The target is a PRC-barrel domain-containing protein from Methanobacteriaceae, and the sequence used here may be just one domain of it. The binding site is a patch of strands and adjoining loops, and the binder is a 125-residue nanobody.

Target sequence: MKVTDFLGKRVVDRKAIEIGKVDDLIIEPETAMIKGIVISTGDFGLRRTDLFITPSQIEEVGDYVLLKNEKSDIREVKDSDLE

Starting nanobody: EVQLQASGGGFVQPGGSLRLSCAASGYLGSFLAMGWFRQAPGKEREFVSAITLLSRVVTYYADSVKGRFTISRDNSKNTVYLQMNSLRAEDTATYYCAPLRNILDIDNLDKIEYWGQGTQVTVSS

Computed backbone of the complex, before any changes:
Amino acid sequence: MKVTDFLGKRVVDRKAIEIGKVDDLIIEPETAMIKGIVISTGDFGLRRTDLFITPSQIEEVGDYVLLKNEKSDIREVKDSDLE
Amino acid sequence: EVQLQASGGGFVQPGGSLRLSCAASGYLGSFLAMGWFRQAPGKEREFVSAITLLSRVVTYYADSVKGRFTISRDNSKNTVYLQMNSLRAEDTATYYCAPLRNILDIDNLDKIEYWGQGTQVTVSS
């Protein structure tokens, strides 16, 4: 799957509650590894409500990204995640 | 465009059973779930049951129907079913199916874009 096709996909939790969209990928360039995925809740302003997942939290990718976890188990992005 | 056809309604005595079907045509890929709703004469349309269209099957039920109604789906036919058992007079209504972009739309019916034609269920002694 191309990264441009993955970005913007709607993300749903284990209970099919939509929690946001795929906003960005955090990669390790030397290994081409995906370290994390940033989920935007779509809110304007400070954007401190973005969520962070690892690839292991994905159950399925189709028209939606289905997660193994409920929203309450998904943490917010930290500045250290973006480095 | 999505088109929905609800069927399977009829007349039944209290304690009886009916099985409703909702056949969808058109593209459903942007929708997360399919819901059943009902409207009795003089009342607002209300949520009955929902089932996800994702690989993970998750079901939801209104408290008034839990234990009596079972929602299911057949992915090969784009059809969702509602098995209604132990029917009561208060279940009398027109039953509608609708695709849901968000599961929380069960609490906000104004967000629902497409409604199927309803099928009448009448429970009478």

Residues are numbered sequentially along each chain, without an antibody numbering scheme. On the target, the site takes in the strand residues Arg10, Val12, Glu59, Glu60, Leu66 and Leu67, and the loop residues Asp13 to Glu18, Asp63, Tyr64 and Lys68. All structures and binding changes described here come from computation, and none has been observed experimentally.

Each round makes one or more swaps in the template, the best nanobody so far, and is judged against it. The starting nanobody is the first template.

Round 1. What does S30T, which adds a methyl group to a serine in CDR1, do to the complex?

Result: Predicted affinity is essentially unchanged, and the template stays. Ser30 hydrogen-bonds through its backbone to the target's Tyr64. Thr30 keeps that bond and makes another backbone bond to the target's Arg10, without evident benefit. Either side chain can apparently support these main-chain interactions.

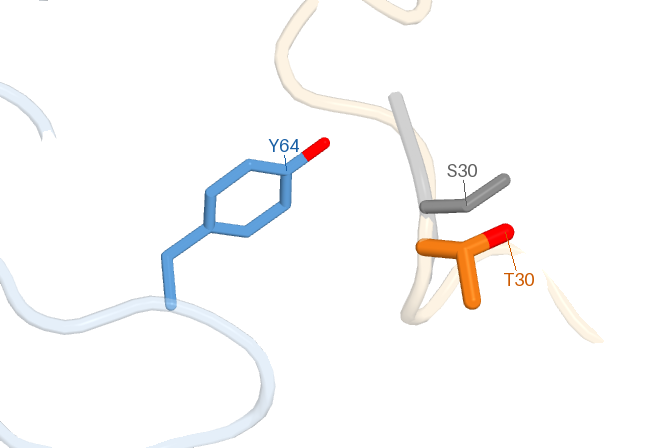
The S30T swap beside the target's Tyr64, with the old side chain in gray, the new one in orange and target residues in blue. Only one of the repeated predictions is pictured each time, with dashes for its possible hydrogen bonds; some don't hold up in repeat predictions, and the text doesn't count them.

Round 2. How does the nanobody fare with I103M, a branched side chain exchanged for an unbranched one in CDR3?

Result: The swap is expected to enhance affinity, and it enters the template. Ile103 rests against the target's Ile17, while Met103 reaches Ala16 as well. Elsewhere, the binder's Val58 meets the target's Lys15, and its Asn102 gains a hydrogen bond to Glu18. The flexible methionine probably lets CDR3 settle more closely along this target loop.

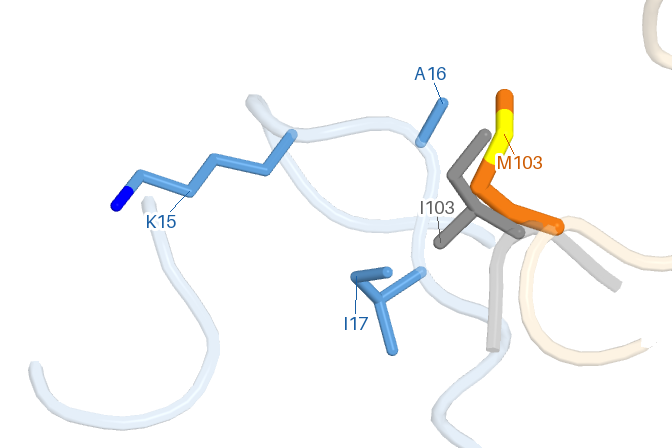
I103M with the target's Lys15, Ala16 and Ile17.

Round 3. L32V shortens a hydrophobic side chain in CDR1. What follows?

Result: This variant is a far better predicted binder and becomes the template. Val32 touches the same target residues as Leu32: Val12, Ala16 and Tyr64. Around it, the binder's Tyr27 gains packing and a hydrogen bond with the target's Asp63, and the Ser30 backbone bonds to Arg10. The binder gives up contacts from Arg56 to Glu59, Val58 to Lys15 and the Arg101 backbone to Tyr64. A plausible reading is that valine fills the same nonpolar spot with less crowding, allowing CDR1 to seat better.

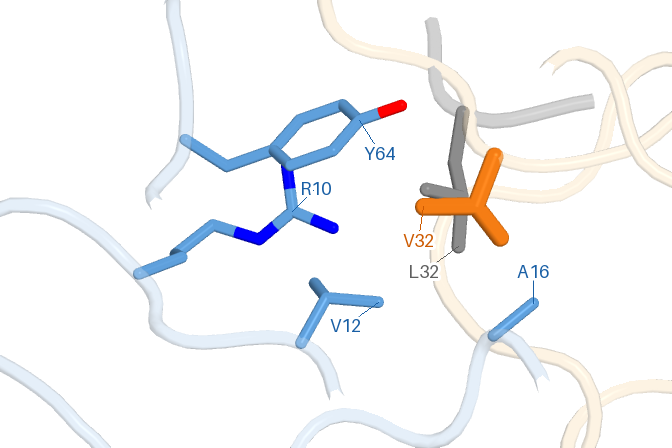
L32V among the target's Arg10, Val12, Ala16 and Tyr64.

Round 4. What happens when F31E puts an acid in place of an aromatic ring in CDR1?

Result: The swap is predicted to destabilize the complex and is dropped. Phe31 bonds through its backbone to the target's Tyr64, which Glu31 only grazes. The binder's Ser30 also loses touch with Asp63, although its Arg101 gains contact with Arg10. Since the lost bond belongs to the main chain, the ring may act indirectly, by supporting the shape of the loop.

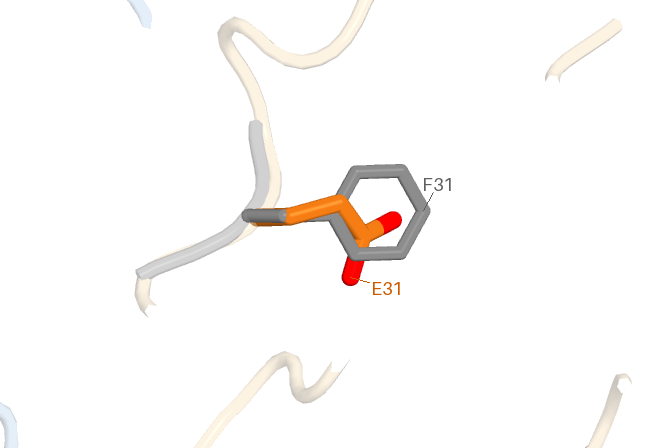
F31E, with no target residue near enough to be drawn.

Round 5. What is the effect of G29Y, which gives a CDR1 glycine an aromatic side chain?

Result: It is expected to reduce affinity sharply, so Gly29 stays. The glycine lies at the fringe of the target's Asp63 and Tyr64. Tyr29 does press against Asp63, but the binder's Tyr27 loses its hydrogen bond and packing there, and Ser30 loses its contact too. The new ring seems to displace neighbors that serve Asp63 better.

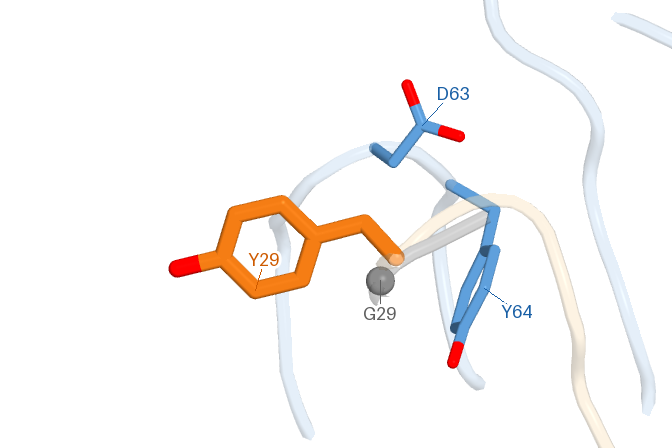
G29Y next to the target's Asp63 and Tyr64.

Round 6. How does a positive charge in CDR1, introduced by F31K, compare with the template?

Result: The lysine variant is a much poorer predicted binder and is set aside. As with glutamate, the backbone bond from position 31 to the target's Tyr64 fades to a faint contact, and the binder's Ser30 leaves Asp63. Both charges do harm, which suggests that losing phenylalanine is the shared problem. The contacts do not explain why lysine costs more.

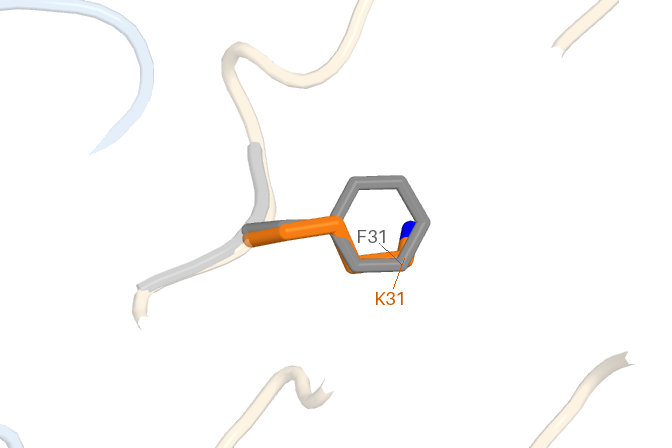
F31K, where no target residue lies close enough to appear.

Round 7. N102H replaces an amide in CDR3 with an imidazole ring. How does the complex respond?

Result: The complex is predicted to be strongly destabilized, and Asn102 is kept. Asparagine nestles against the target's Glu18 and hydrogen-bonds to its backbone. His102 bonds to both Arg10 and Glu18, and the binder gains contacts from Ser30 to Tyr64, Arg56 to Glu59 and Met103 to Ile17. Yet CDR1 loses the links from Ser30 to Asp63, Phe31 to Tyr64 and Val32 to Val12. The larger side chain may shift the whole nanobody at CDR1's expense.

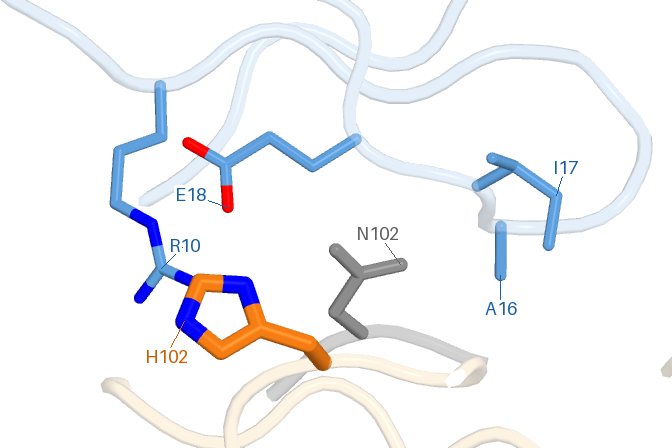
N102H with the target's Arg10, Ala16, Ile17 and Glu18.

Round 8. What comes of M103F, an aromatic ring in place of the CDR3 methionine?

Result: Expected affinity is about the same, and Met103 remains. In the current template, methionine lies against the target's Ala16, and the two backbones share a hydrogen bond. Phe103 preserves this arrangement and also touches Ile17. The position appears to have room for a ring but gains nothing clear from it.

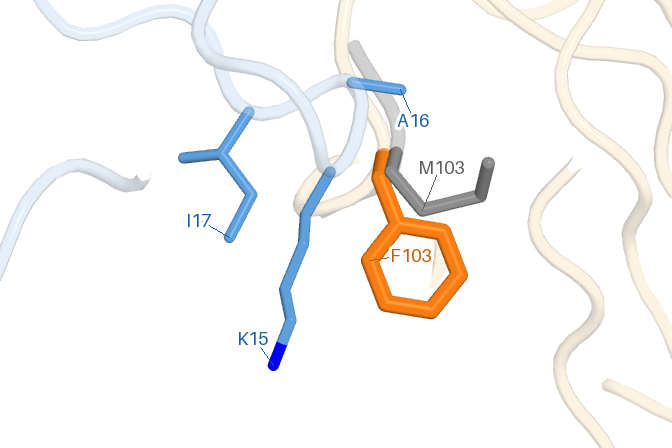
M103F alongside the target's Lys15, Ala16 and Ile17.

Round 9. V32T keeps the shape of a CDR1 side chain while trading a methyl for a hydroxyl. What is the outcome?

Result: The swap is expected to reduce affinity and is not kept. Thr32 still meets the target's Val12 and Tyr64 but loses Ala16. The binder's Ser30 contact with Asp63 and its Phe31 bond to Tyr64 also go. With size nearly constant, the likely cause is a polar group sitting poorly in nonpolar surroundings.

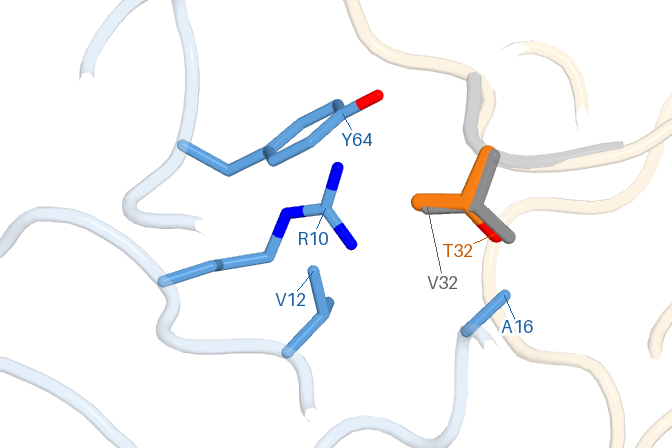
V32T among the target's Arg10, Val12, Ala16 and Tyr64.

Round 10. What does S55D, a new negative charge in CDR2, do to predicted binding?

Result: The swap is predicted to leave the complex about as stable as before, so the template holds. Ser55 hydrogen-bonds to the target's Glu59, whereas Asp55 finds no lasting partner, and the binder's Phe31 loses its bond to Tyr64. An acid near Glu59 and Glu60 might be repelled, but any cost seems small. The serine's bond is probably dispensable.

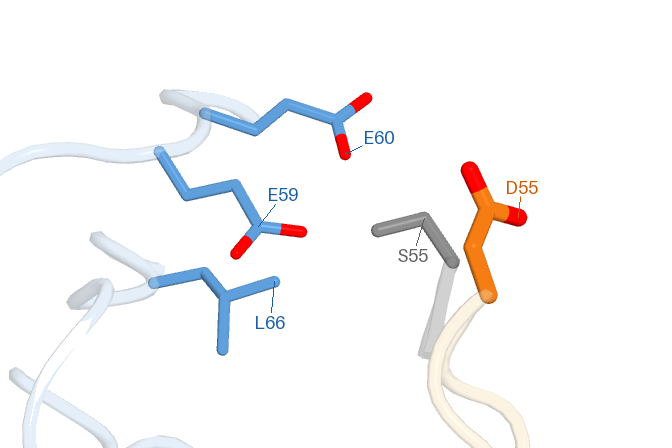
S55D near the target's Glu59, Glu60 and Leu66.

Round 11. How does F31V, a smaller but still hydrophobic residue in CDR1, perform?

Result: It makes a poorer predicted binder, and Phe31 stays. Val31 only brushes the target's Tyr64, without the backbone bond. The binder's Ser30 slips from Asp63, and its Arg56 from Arg14. An acid, a base and a small hydrophobe all do worse here, so the size or shape of the ring probably matters beyond its nonpolar character.

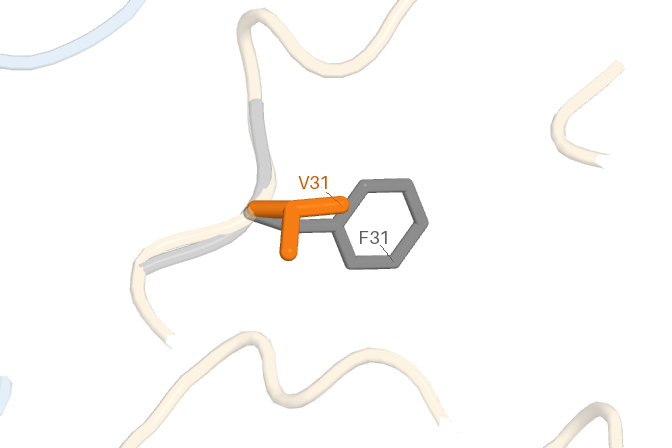
F31V, with no target residue within drawing range.

Round 12. What happens with N102R, which places a long, basic side chain in CDR3?

Result: Affinity is expected to fall steeply, and the swap is discarded. The variant has no reliably modelled binding arrangement, so its contacts cannot be read. Arginine could in principle pair with the target's Glu18, but it is much longer than the asparagine that bonds to the backbone there, and the target's Arg10 is nearby. Bulk and repulsion are both possible causes.

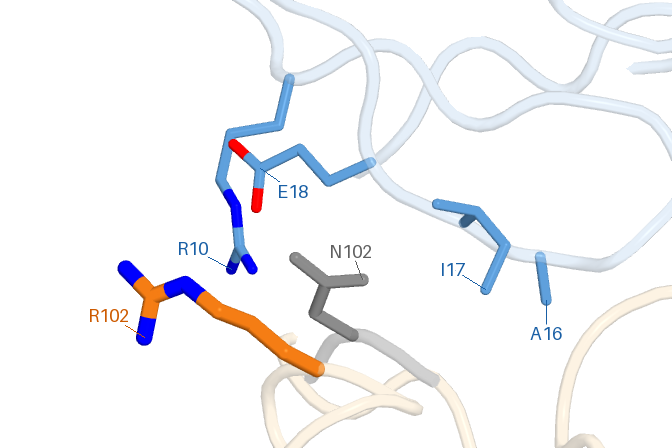
N102R with the target's Arg10, Ala16, Ile17 and Glu18.

Round 13. And what of N102Y, an uncharged aromatic residue at the same CDR3 position?

Result: This swap is predicted to destabilize the complex severely, leaving the template as it is. Tyr102 leans on the target's Arg10 and Glu18 but lacks asparagine's bond to the Glu18 backbone. The binder's Met103 gains Ile17, while Ser30, Phe31 and Val32 lose the same contacts as with histidine. All the replacements are larger than asparagine, which points to a need for a compact side chain.

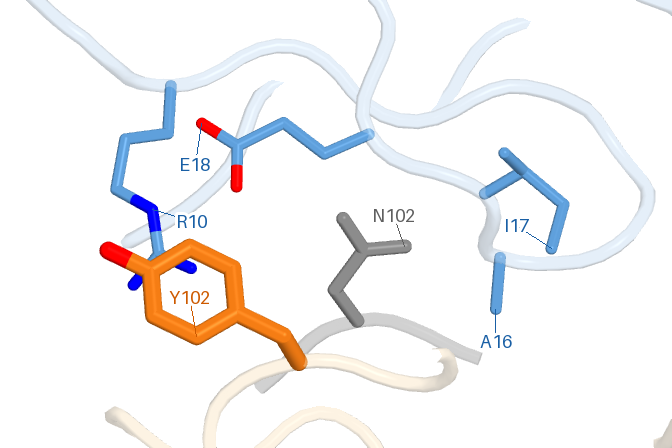
N102Y beside the target's Arg10, Ala16, Ile17 and Glu18.

Round 14. L54G+S55W removes one CDR2 side chain and enlarges the next. How does the pair fare?

Result: The double variant is a far poorer predicted binder, and neither swap is kept. In the template, Leu54 sits against the target's Ala16, Tyr64 and Leu66, and Ser55 bonds to Glu59. The variant's placement on the target is too uncertain to interpret. Glycine may empty a hydrophobic patch and tryptophan may crowd its edge, but their effects cannot be separated.

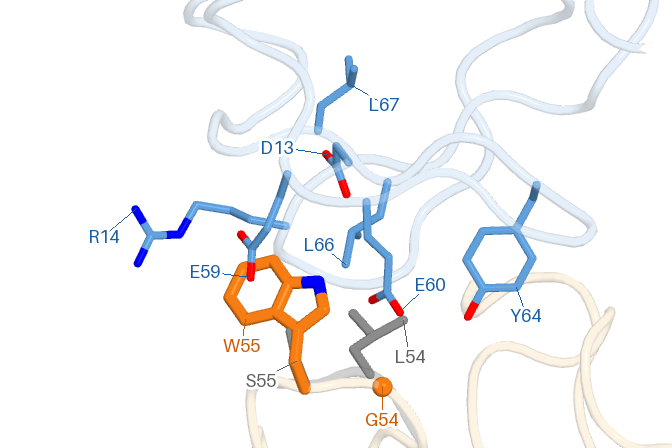
L54G+S55W laid onto the template's pose, with target residues including Arg14, Glu59, Glu60, Tyr64 and Leu66.

Round 15. What does L54R, a change from nonpolar to charged in CDR2, do on its own?

Result: A large loss of affinity is expected, so Leu54 remains. Again, no dependable bound structure emerges. Arginine would bring a charge into the patch formed by the target's Ala16, Tyr64 and Leu66, close to its positive Arg14. That mismatch is a likely explanation, though there are no contacts to confirm it.

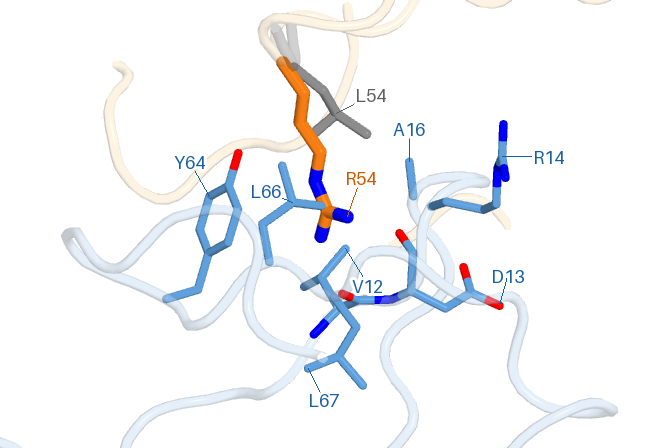
L54R laid onto the template's pose, with target residues including Val12, Arg14, Ala16, Tyr64 and Leu66.

Round 16. How does the complex respond to L54F+R56I, which adds a ring to CDR2 and removes a charge?

Result: The pair is predicted to stabilize the complex, and both swaps join the template. Phe54 keeps leucine's contacts with the target's Ala16, Tyr64 and Leu66 and extends to Arg14. Arg56 lies against that same Arg14, positive beside positive, whereas Ile56 touches Arg14, Glu59 and Leu66 without a charge. The binder's Ser55 loses its bond to Glu59. Broader packing and relief of repulsion could both contribute, and neither swap can be credited alone.

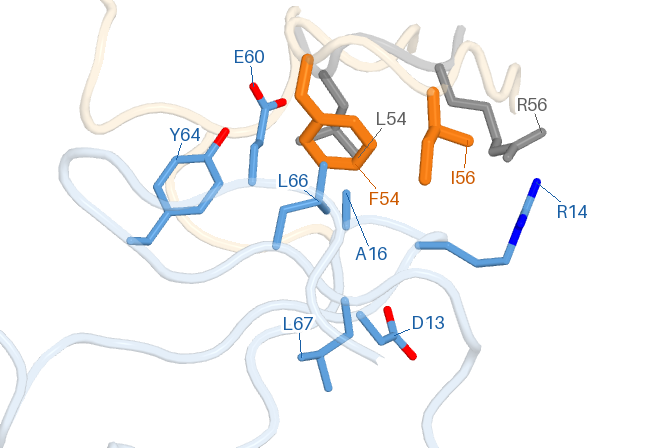
L54F+R56I with target residues including Arg14, Ala16, Glu60, Tyr64 and Leu66.

Round 17. What follows from G29Q, a flexible polar side chain added to CDR1?

Result: No real change in affinity is expected, and the template keeps Gly29. Like glycine, Gln29 only skims the target's Asp63 and Tyr64. The binder's Ser30 loses its contact with Asp63, but Tyr27 holds on, unlike in the tyrosine variant. Glycine is therefore not strictly required here.

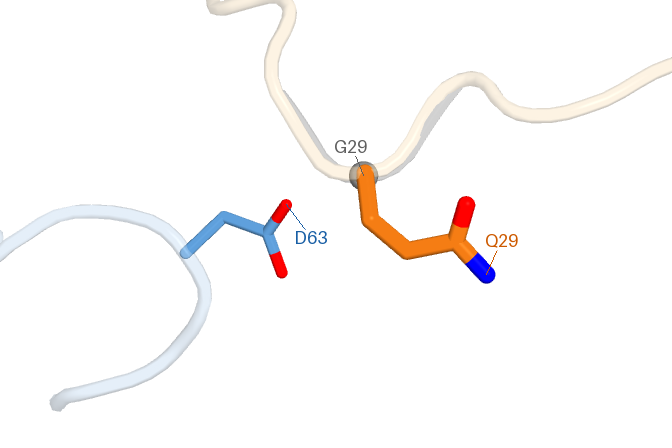
G29Q near the target's Asp63.

Round 18. I56V trims a carbon from a CDR2 side chain. What is the effect?

Result: The variant is a comparable predicted binder, and Ile56 stays. Val56 keeps contact with the target's Glu59 but no longer reaches Arg14 or Leu66, and the binder's Phe54 also parts from Arg14. These contacts apparently count for little. An uncharged side chain at position 56 may matter more than its exact reach.

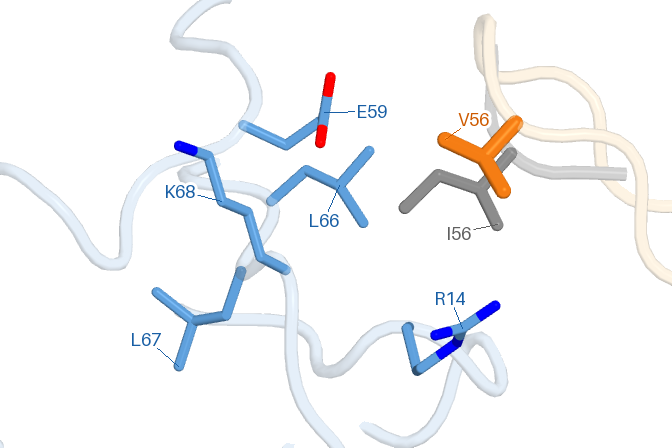
I56V with the target's Arg14, Glu59, Leu66, Leu67 and Lys68.

Round 19. How does G29M, a flexible nonpolar side chain in CDR1, compare with the template?

Result: The swap is expected to reduce affinity and is left out. Met29 makes no more than glycine's glancing contact with the target's Asp63 and Tyr64. Over in CDR2, Phe54 loses the target's Arg14, and Ile56 loses Leu66. Valine at position 56 sheds those same contacts without penalty, so they do not explain why methionine does worse than glutamine.

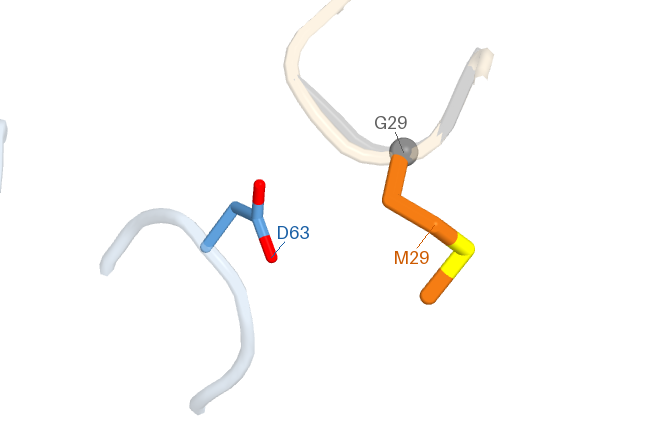
G29M near the target's Asp63.

The best design overall is the template from round 16, which carries L32V+L54F+R56I+I103M. It is a far better predicted binder than the starting nanobody, and its interface is modelled with confidence.

Final nanobody: EVQLQASGGGFVQPGGSLRLSCAASGYLGSFVAMGWFRQAPGKEREFVSAITLFSIVVTYYADSVKGRFTISRDNSKNTVYLQMNSLRAEDTATYYCAPLRNMLDIDNLDKIEYWGQGTQVTVSS

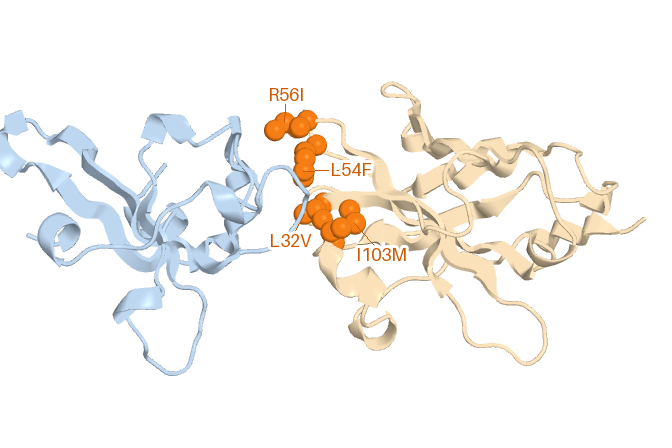
The whole final complex, with the target in pale blue, the binder in pale orange and the side chains that differ from the start as orange spheres.

For this target, the predictions favor well-fitted nonpolar side chains over the patch formed by its Val12, Ala16, Tyr64 and Leu66. Binder position 32 does best with a small hydrophobe, valine outperforming both leucine and threonine. Position 54 suits leucine or phenylalanine, and the best combination pairs Phe54 with an uncharged isoleucine or valine at 56, next to the target's Arg14 and Glu59.

Around that patch, the predictions favor keeping the hydrogen bonds that position the loops. In CDR1, Tyr27 bonds to the target's Asp63, and the backbones of Ser30 and Phe31 bond to Arg10 and Tyr64, with phenylalanine preferred over every replacement tried. In CDR3, the compact Asn102 bonds to the backbone of the target's Glu18, while methionine or phenylalanine at 103 lies against Ala16. The binder's Arg101 and Leu104, and Tyr60 in its framework, also touch the target but are untested.

Position 55 accepts serine or aspartate, position 29 glycine or glutamine, and position 30 serine or threonine on the starting nanobody. The predictions argue against tyrosine or methionine at 29, loss of the ring at 31, a polar group at 32, arginine at 54, the L54G+S55W pair and bulkier side chains at 102. Above all, they favor a fit that holds across the loops, since a new contact at one position can come with greater losses elsewhere.